The target is a ThiamineS protein from Pseudomonadota.

Target sequence: MPRLTIAPNLRRHVDCPPLQLDGGTVGEVLRAAWQHSPRLQGYVLDEQGAVRQHVMVFVNGQRIHDRLGLSDAVAPADEVQIFQALTGG

Starting binder sequence: SEEEKKELLKLVAKILRSLRRKLEKVEKKGKKKKDKEKAIKKLLKNVGKDLYELFSNTDPEYITFEEVVEEIEKKDPSAARLLKKAWAAQ

A model of the two together, with the target as the first chain:
């Protein structure tokens, strides 16, 4: 099963430990993640359903190409990583 | 925090492994040398852009690109050289 990890700074706002989730695309994995951690969706996606400008999503080290449709493929051994830039002021 | 630094290092390591695999595929294709060089430059530039986005939005007090290069070099000097190539290609 694909793994999902989110950056530690997002974990300060949302209780989302590393998860193993079903899904063959980014969208499917993320929808499973929303069921586990419903508040996570608003931190990752904008009102249009696209990945927010300050959020990066990688599949096994490859940044996704389809920020809106979330159609990038996810293999069973892949890790989906959600990373947000850190701001210090 | 040390956890945030560790997660960033793991992400960068995965980015570099993905880039290395793609570069190996380009080298194995039966294309002309000039076409291979163009493909390599594009791959490096694309990863370089991702790295700049990652680090340009990260507070230097958290971690810098130079610190990441140093940590990667401890485990894999060739990966550190690749990281620097991608960074420079942007």
């Amino acid at each position: 099963m694909p793994r999902l990890t989110i950056a530690p700074n997002l974990r300060r706002h949302v209780d989302c430990p590393p998860l193993q989730l079903d899904g063959g695309t980014v969208g499917e994995v993320l929808r499973a993640a929303w069921q586990h951690s419903p508040r996570l969706q608003g931190y990752v996606l904008d009102e249009q359903g696209a990945v927010r400008q300050h959020v990066m999503v990688f599949v096994n080290g490859q940044r996704i190409h389809d920020r809106l449709g979330l159609s990038d493929a996810v293999a069973p051994a892949d890790e989906v990583q959600i990373f947000q830039a850190l701001t210090g002021g | 925090s040390e956890e945030e630094k560790k997660e960033l290092l793991k992400l960068v390591a995965k980015i570099l492994r993905s880039l290395r695999r793609k570069l190996e595929k380009v080298e194995k294709k039966g294309k002309k040398k000039k076409d291979k060089e163009k493909a390599i430059k594009k791959l490096l530039k694309n990863v370089g852009k991702d790295l700049y986005e990652l680090f340009s939005n990260t507070d230097p007090e958290y971690i810098t690109f130079e610190e990441v290069v140093e940590e990667i070099e401890k485990k894999d000097p060739s990966a550190a050289r690749l990281l620097k190539k991608a960074w420079a290609a942007q």

All structures and changes in binding described here are computed predictions, and none has been checked by measurement.

## Trial 1: Glu4 and Ile15

With E4N and I15T in the binder's first helix, predicted affinity falls. Glu4 forms a salt bridge with the target's Arg12, whereas neutral Asn4 hydrogen-bonds to the backbone of target Asn9. Thr15 gains a hydrogen bond to the backbone of target Gly61 but loses isoleucine's packing against target Phe58. The new hydrogen bonds apparently do not repay the lost charge pairing and hydrophobic contact, and the starting design is kept.

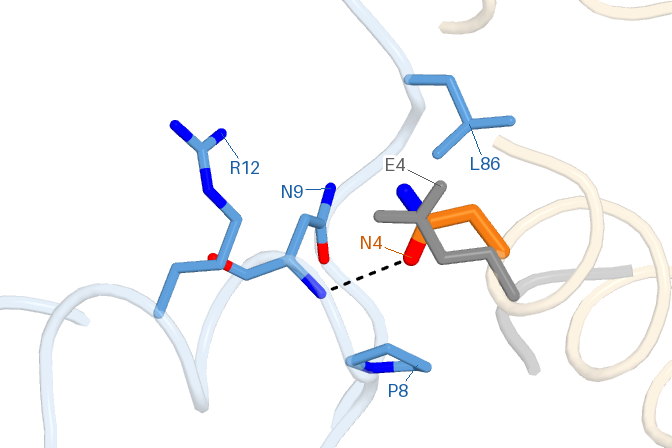
E4N beside target Pro8, Asn9, Arg12 and Leu86, with the old side chain in gray, the new one in orange and target residues in blue. Each close-up shows one of several predicted models, with close polar atoms joined by dashes; only those that persist from model to model count as bonds in the text.

## Trial 2: Asn57 and Thr58

N57M and T58V, where the binder's second helix runs into a loop, are predicted to strengthen binding. Asn57 packs only against target Ala85. The longer, nonpolar Met57 also reaches the target's His54, Met56 and Phe83, and its backbone hydrogen-bonds to that of target Leu86. Val58 rests against Leu86, which threonine only grazes. Both substitutions plausibly help cover a hydrophobic surface, and this becomes the best design so far.

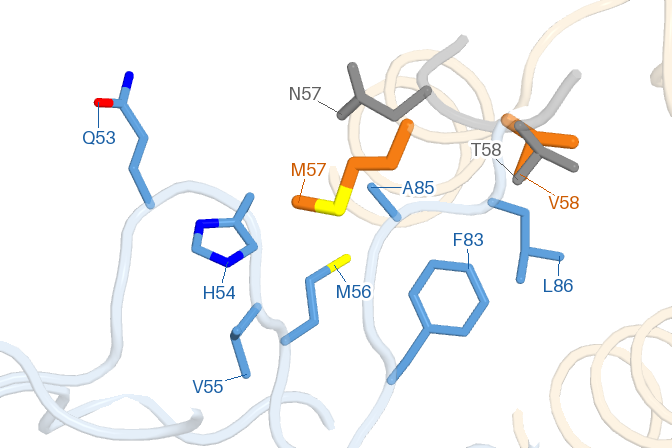
N57M and T58V with nearby target residues, including His54, Met56, Phe83, Ala85 and Leu86.

## Trial 3: Glu7, Ile15 and Asp50

Combining E7K, I15W and D50S makes predicted affinity fall sharply, so none is retained. The variant cannot be placed reliably on the target, leaving only the old contacts as clues. Serine cannot reproduce the salt bridge from Asp50 to target Arg63, and tryptophan may be too bulky where Ile15 meets target Phe58 and Gly61. Lys7 also reverses a charge beside target Pro8.

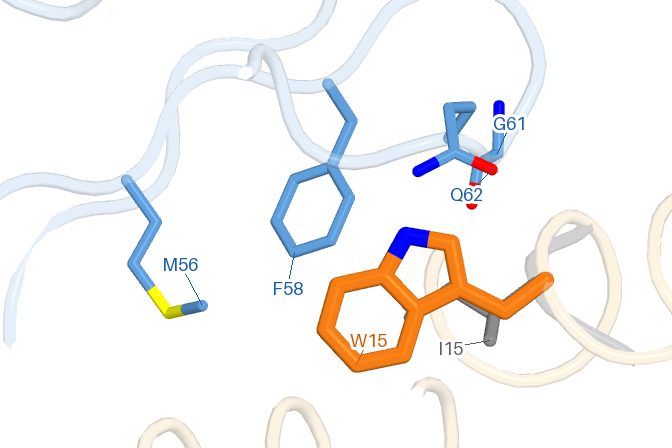
I15W laid onto the earlier design's pose, near target Met56, Phe58, Gly61 and Gln62.

## Trial 4: Leu8, Ser18 and Lys22

Predicted affinity rises with L8F, S18A and K22Q, and all three are carried forward. Their partners on the target stay the same: Phe8 packs against Phe83 and Leu86, Ala18 lies against Gly61, and Gln22 hydrogen-bonds to Gln62. The aromatic ring may fill its hydrophobic site more fully, and alanine generally favors a helix more than serine does, but the contacts do not show which substitution matters.

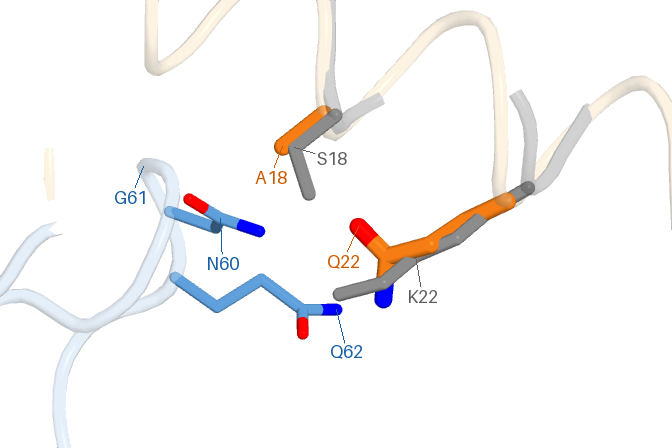
S18A and K22Q beside target Asn60, Gly61 and Gln62.

## Trial 5: Leu11 and Glu53

L11Y with E53K is predicted to destabilize the complex greatly. Binder Leu11 sits against the target's Phe58 and Phe83. Tyrosine leaves Phe58 and hydrogen-bonds to the backbone of target Ala7 and Ile82. Lys53 reaches the backbone of target Gln53 but gives up glutamate's salt bridge with target Arg63, and binder Glu3 loses its own with target Arg11. As in the first trial, backbone hydrogen bonds seem a poor exchange, and the pair is dropped.

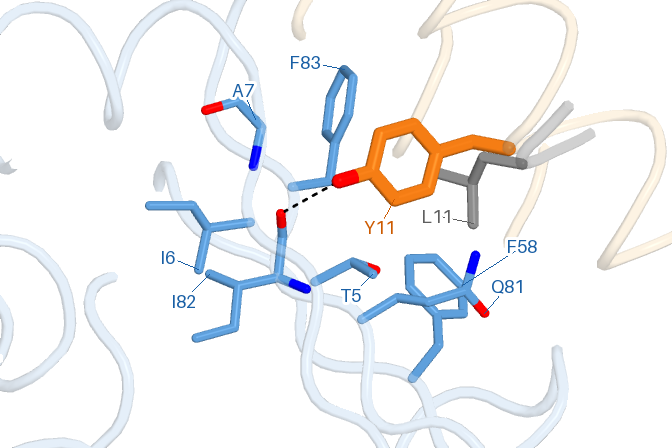
L11Y among target residues including Ala7, Phe58, Gln81, Ile82 and Phe83.

## Trial 6: Glu53 and Val58

After E53R and V58I, predicted affinity is much lower, and neither is kept. Binder Arg53 replaces the salt bridge to target Arg63 with a positive charge close to both Arg63 and Arg67 of the target. Ile58 still packs against target Leu86 and additionally reaches Phe83. Charge repulsion is the likelier cause, although the isoleucine is not tested alone.

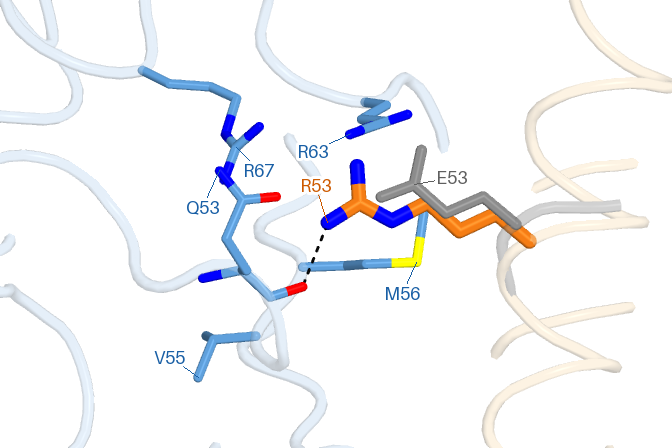
E53R near target Gln53, Val55, Met56, Arg63 and Arg67.

## Trial 7: Glu4 and Gln22

E4Q and Q22F are predicted to weaken binding severely and are discarded. No dependable model of the complex emerges, so any explanation is tentative. Gln4 lacks the charge that pairs with target Arg12, while the ring of Phe22 cannot replace glutamine's hydrogen bond to target Gln62.

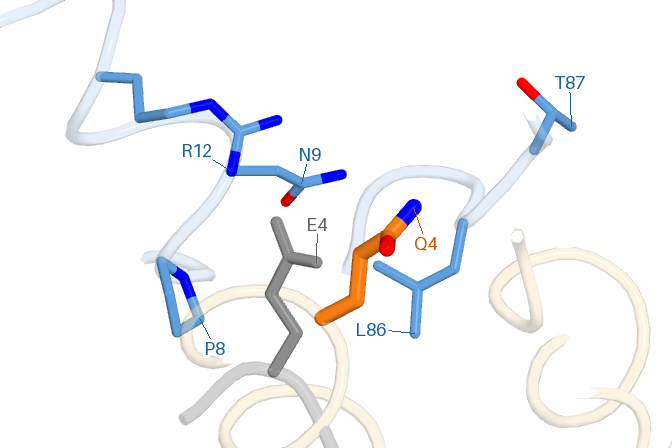
E4Q superimposed on the earlier design's pose, with target Pro8, Asn9, Arg12, Leu86 and Thr87.

## Trial 8: Leu11 and Glu53

With L11N and E53M, predicted affinity decreases steeply, and the best design so far stands. The variant's position on the target is again uncertain. In the earlier arrangement, Asn11 would put a polar amide against the target's Phe58 and Phe83, and Met53 would offer no charge to target Arg63. Either mismatch could be costly.

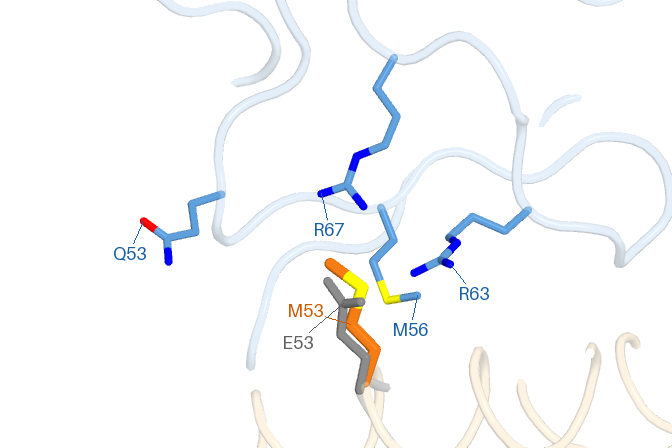
E53M with target Gln53, Met56, Arg63 and Arg67.

## Trial 9: Glu7, Phe8 and Leu11

E7R, F8V and L11M together bring a large fall in predicted affinity and are not retained. Arg7 still touches target Pro8, and Met11 keeps leucine's partners while adding target Gln81. The small Val8, however, loses target Leu86 and hardly reaches Phe83. Binder Met57 also loses Phe83, and binder Glu3 parts from target Pro8 and Arg11. This suggests an underfilled hydrophobic center, though the charge reversal at position 7 may contribute.

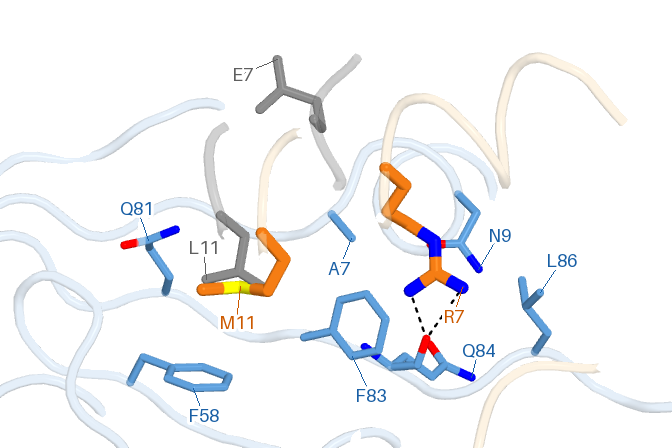
L11M and E7R with target residues including Ala7, Asn9, Phe58, Gln81 and Phe83.

## Trial 10: Met57 and Tyr62

Predicted affinity is far lower with M57V and Y62I, so both are dropped. Of methionine's target partners, Val57 keeps only Ala85, losing His54, Met56, Phe83 and the backbone hydrogen bond to Leu86. In the binder's loop, Ile62 still meets target Leu86 but lacks tyrosine's packing and hydrogen bond with target Thr87. Being nonpolar seems insufficient here without the reach of the longer side chains.

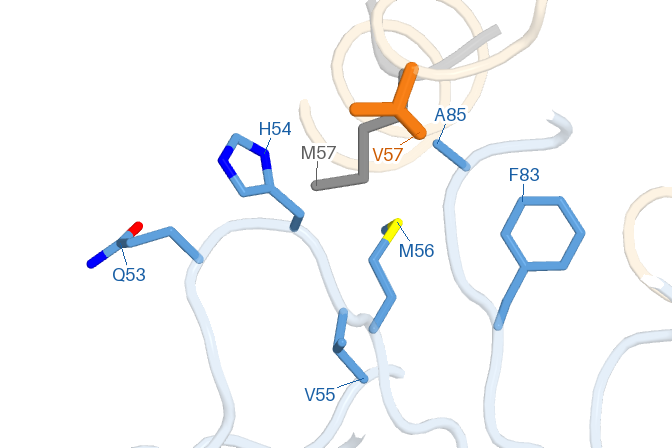
M57V facing target residues including His54, Met56, Phe83 and Ala85.

## Trial 11: Glu4 and Gln22

E4D and Q22R are predicted to stabilize the complex, giving a new best design so far. The shorter Asp4 loses contact with target Pro8 but keeps the salt bridge to Arg12, which now also pairs with binder Glu3. Arg22 packs against target Gln62 in place of glutamine's hydrogen bond. The extra charge pairing is a plausible source of the gain, although the two substitutions are not separated.

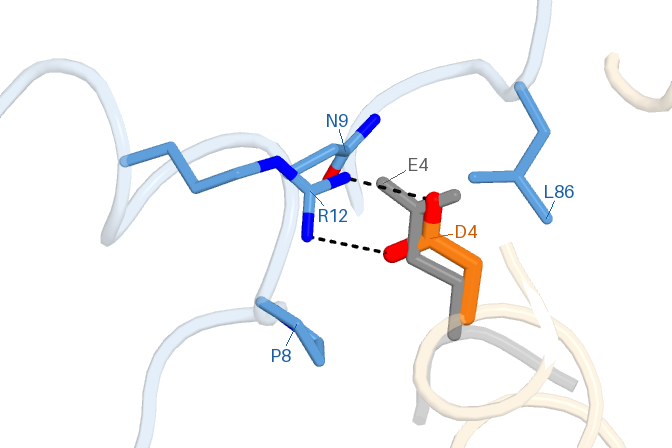
E4D beside target Pro8, Asn9, Arg12 and Leu86.

## Trial 12: Glu3 and Leu11

With E3D and L11N, predicted affinity falls a long way, and neither is kept. Glu3 forms salt bridges with the target's Arg11 and Arg12, but Asp3 makes no lasting contact, perhaps because it is too short. Asn11 loses target Phe58. Binder Phe8 and Met57 also lose target Phe83, although binder Ile15 now touches it. Both the charged edge and the hydrophobic center appear disturbed.

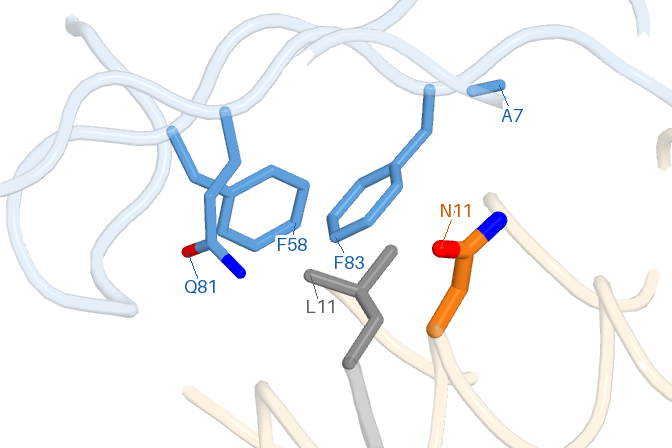
L11N near target Ala7, Phe58, Gln81 and Phe83.

## Trial 13: Arg22 and Glu61

R22K and E61I leave predicted affinity essentially unchanged, and the best design so far stays in place. Lys22 hydrogen-bonds to target Gln62, where arginine packs against it. Binder position 61 only brushes the target's terminal glycines with either side chain. Both sites appear tolerant of these substitutions, even though binder Phe8 loses contact with target Leu86.

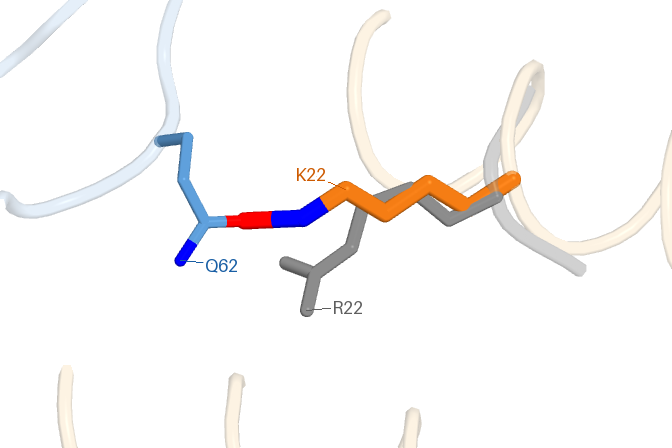
R22K next to target Gln62.

## Trial 14: Asp4 and Lys14

Predicted affinity decreases with D4A and K14L, and the pair is set aside. Ala4 cannot form a salt bridge with target Arg12, and binder Glu3 loses that partner too. Leu14 gives up lysine's salt bridge with target Glu79 and scarcely touches the surface. Removing a positive charge near target Arg3 does not seem to make up for these losses.

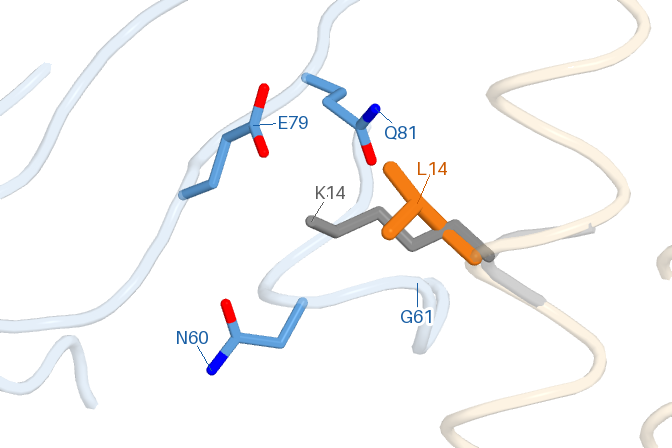
K14L near target Asn60, Gly61, Glu79 and Gln81.

## Trial 15: Leu54 and Glu61

L54K with E61D is predicted to weaken binding greatly, so neither is carried forward. The model finds no convincing placement for this variant. Binder Leu54 normally packs against the target's Met56 and Phe83, where burying a lysine's charge would be costly. That is a likelier cause than the conservative substitution at peripheral position 61.

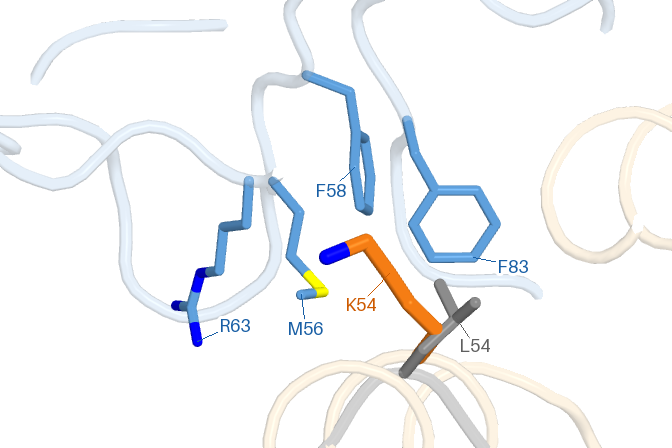
L54K overlaid on the earlier design's pose, with target Met56, Phe58, Arg63 and Phe83.

## Trial 16: Leu54 and Met57

Pairing L54K with M57F also gives much lower predicted affinity, again without a reliable structure, and the variant is dropped. The shared Lys54 adds to the suspicion that this binder position needs a nonpolar side chain. Whether a rigid phenylalanine can replace flexible Met57 against target His54, Met56, Phe83 and Ala85 remains open.

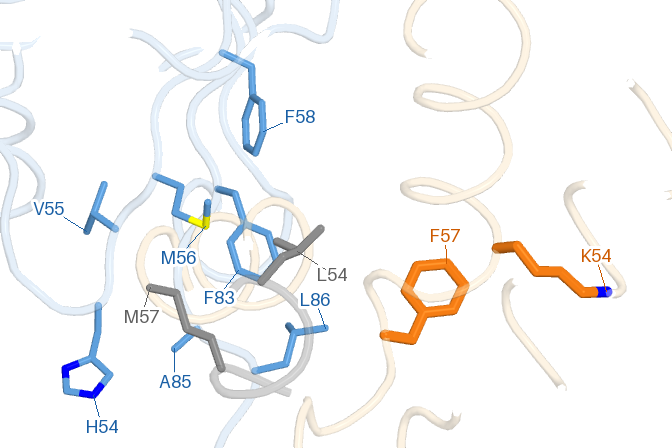
M57F and L54K placed on the earlier design's pose, near target residues including His54, Met56, Phe83 and Ala85.

## Trial 17: Glu3, Glu7 and Leu54

E3S, E7Q and L54M are predicted to destabilize the complex and are not kept. Ser3 loses the salt bridges to target Arg11 and Arg12, while Gln7 still rests on target Pro8. Met54 preserves leucine's contacts with target Met56 and Phe83 and adds Phe58. Since that packing survives, the missing negative charge on the first helix is the more probable cause.

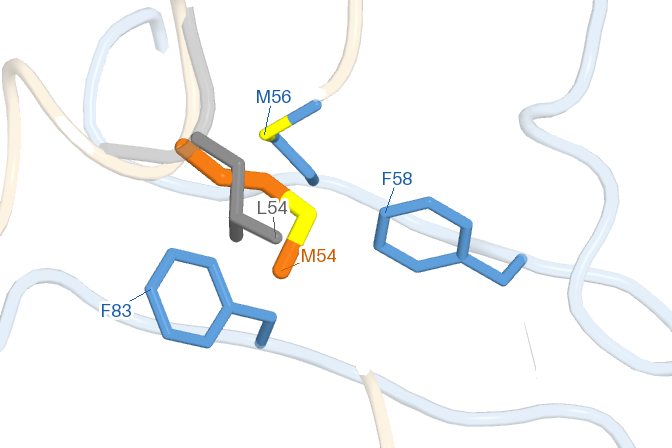
L54M against target Met56, Phe58 and Phe83.

## Trial 18: Ala18 and Val58

A18S and V58T restore two starting residues, and predicted affinity falls sharply, so the best design so far is retained. Each still touches the same target residue, Gly61 and Leu86 respectively, but now carries a hydroxyl group. Binder Met57 loses its backbone hydrogen bond to target Leu86, and binder Tyr62 no longer packs against target Thr87. Small nonpolar side chains seem to suit these sites, though their separate contributions are unknown.

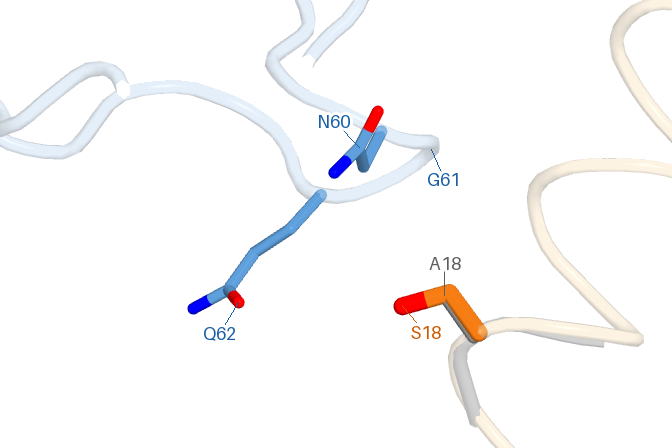
A18S beside target Asn60, Gly61 and Gln62.

## What the predictions favor

The best design overall comes from trial 11 and differs from the start by E4D, L8F, S18A, K22R, N57M and T58V. Its predicted affinity is much higher than the starting design's, and its interface is modelled with confidence.

Final binder sequence: SEEDKKEFLKLVAKILRALRRRLEKVEKKGKKKKDKEKAIKKLLKNVGKDLYELFSMVDPEYITFEEVVEEIEKKDPSAARLLKKAWAAQ

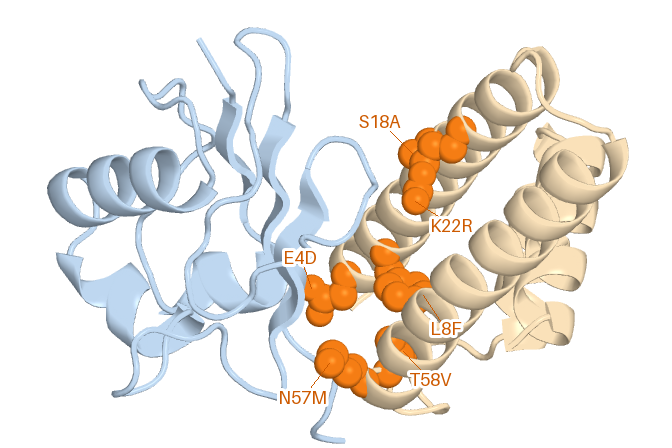
The whole final complex, with the target in pale blue, the binder in pale orange and the side chains that differ from the start as orange spheres.

The predictions favor close nonpolar packing over the target's Met56, Phe58, Phe83 and Leu86. The binder supplies it with aromatic Phe8, aliphatic Leu11, Ile15, Leu54 and Val58, and the long, flexible Met57. Small Ala18 fits against target Gly61. The backbones of binder Met57 and Asp59 hydrogen-bond to target Leu86, and binder Tyr62 covers target Leu86 and Thr87.

Around this center, the predictions favor complementary charges: binder Glu3 for target Arg11 and Arg12, binder Asp4 for Arg12, binder Asp50 and Glu53 for target Arg63, and binder Lys14 for target Glu79. There seems to be more freedom at binder position 61, and at position 22, where long polar side chains meet target Gln62.

Because the substitutions come in groups, the advice for any one position is an inference. The predictions argue against polar or charged side chains in the hydrophobic center, smaller ones at binder positions 8 and 57, removing or reversing the acidic charges that face the target's arginines, and trading salt bridges or nonpolar packing for hydrogen bonds to the target's backbone.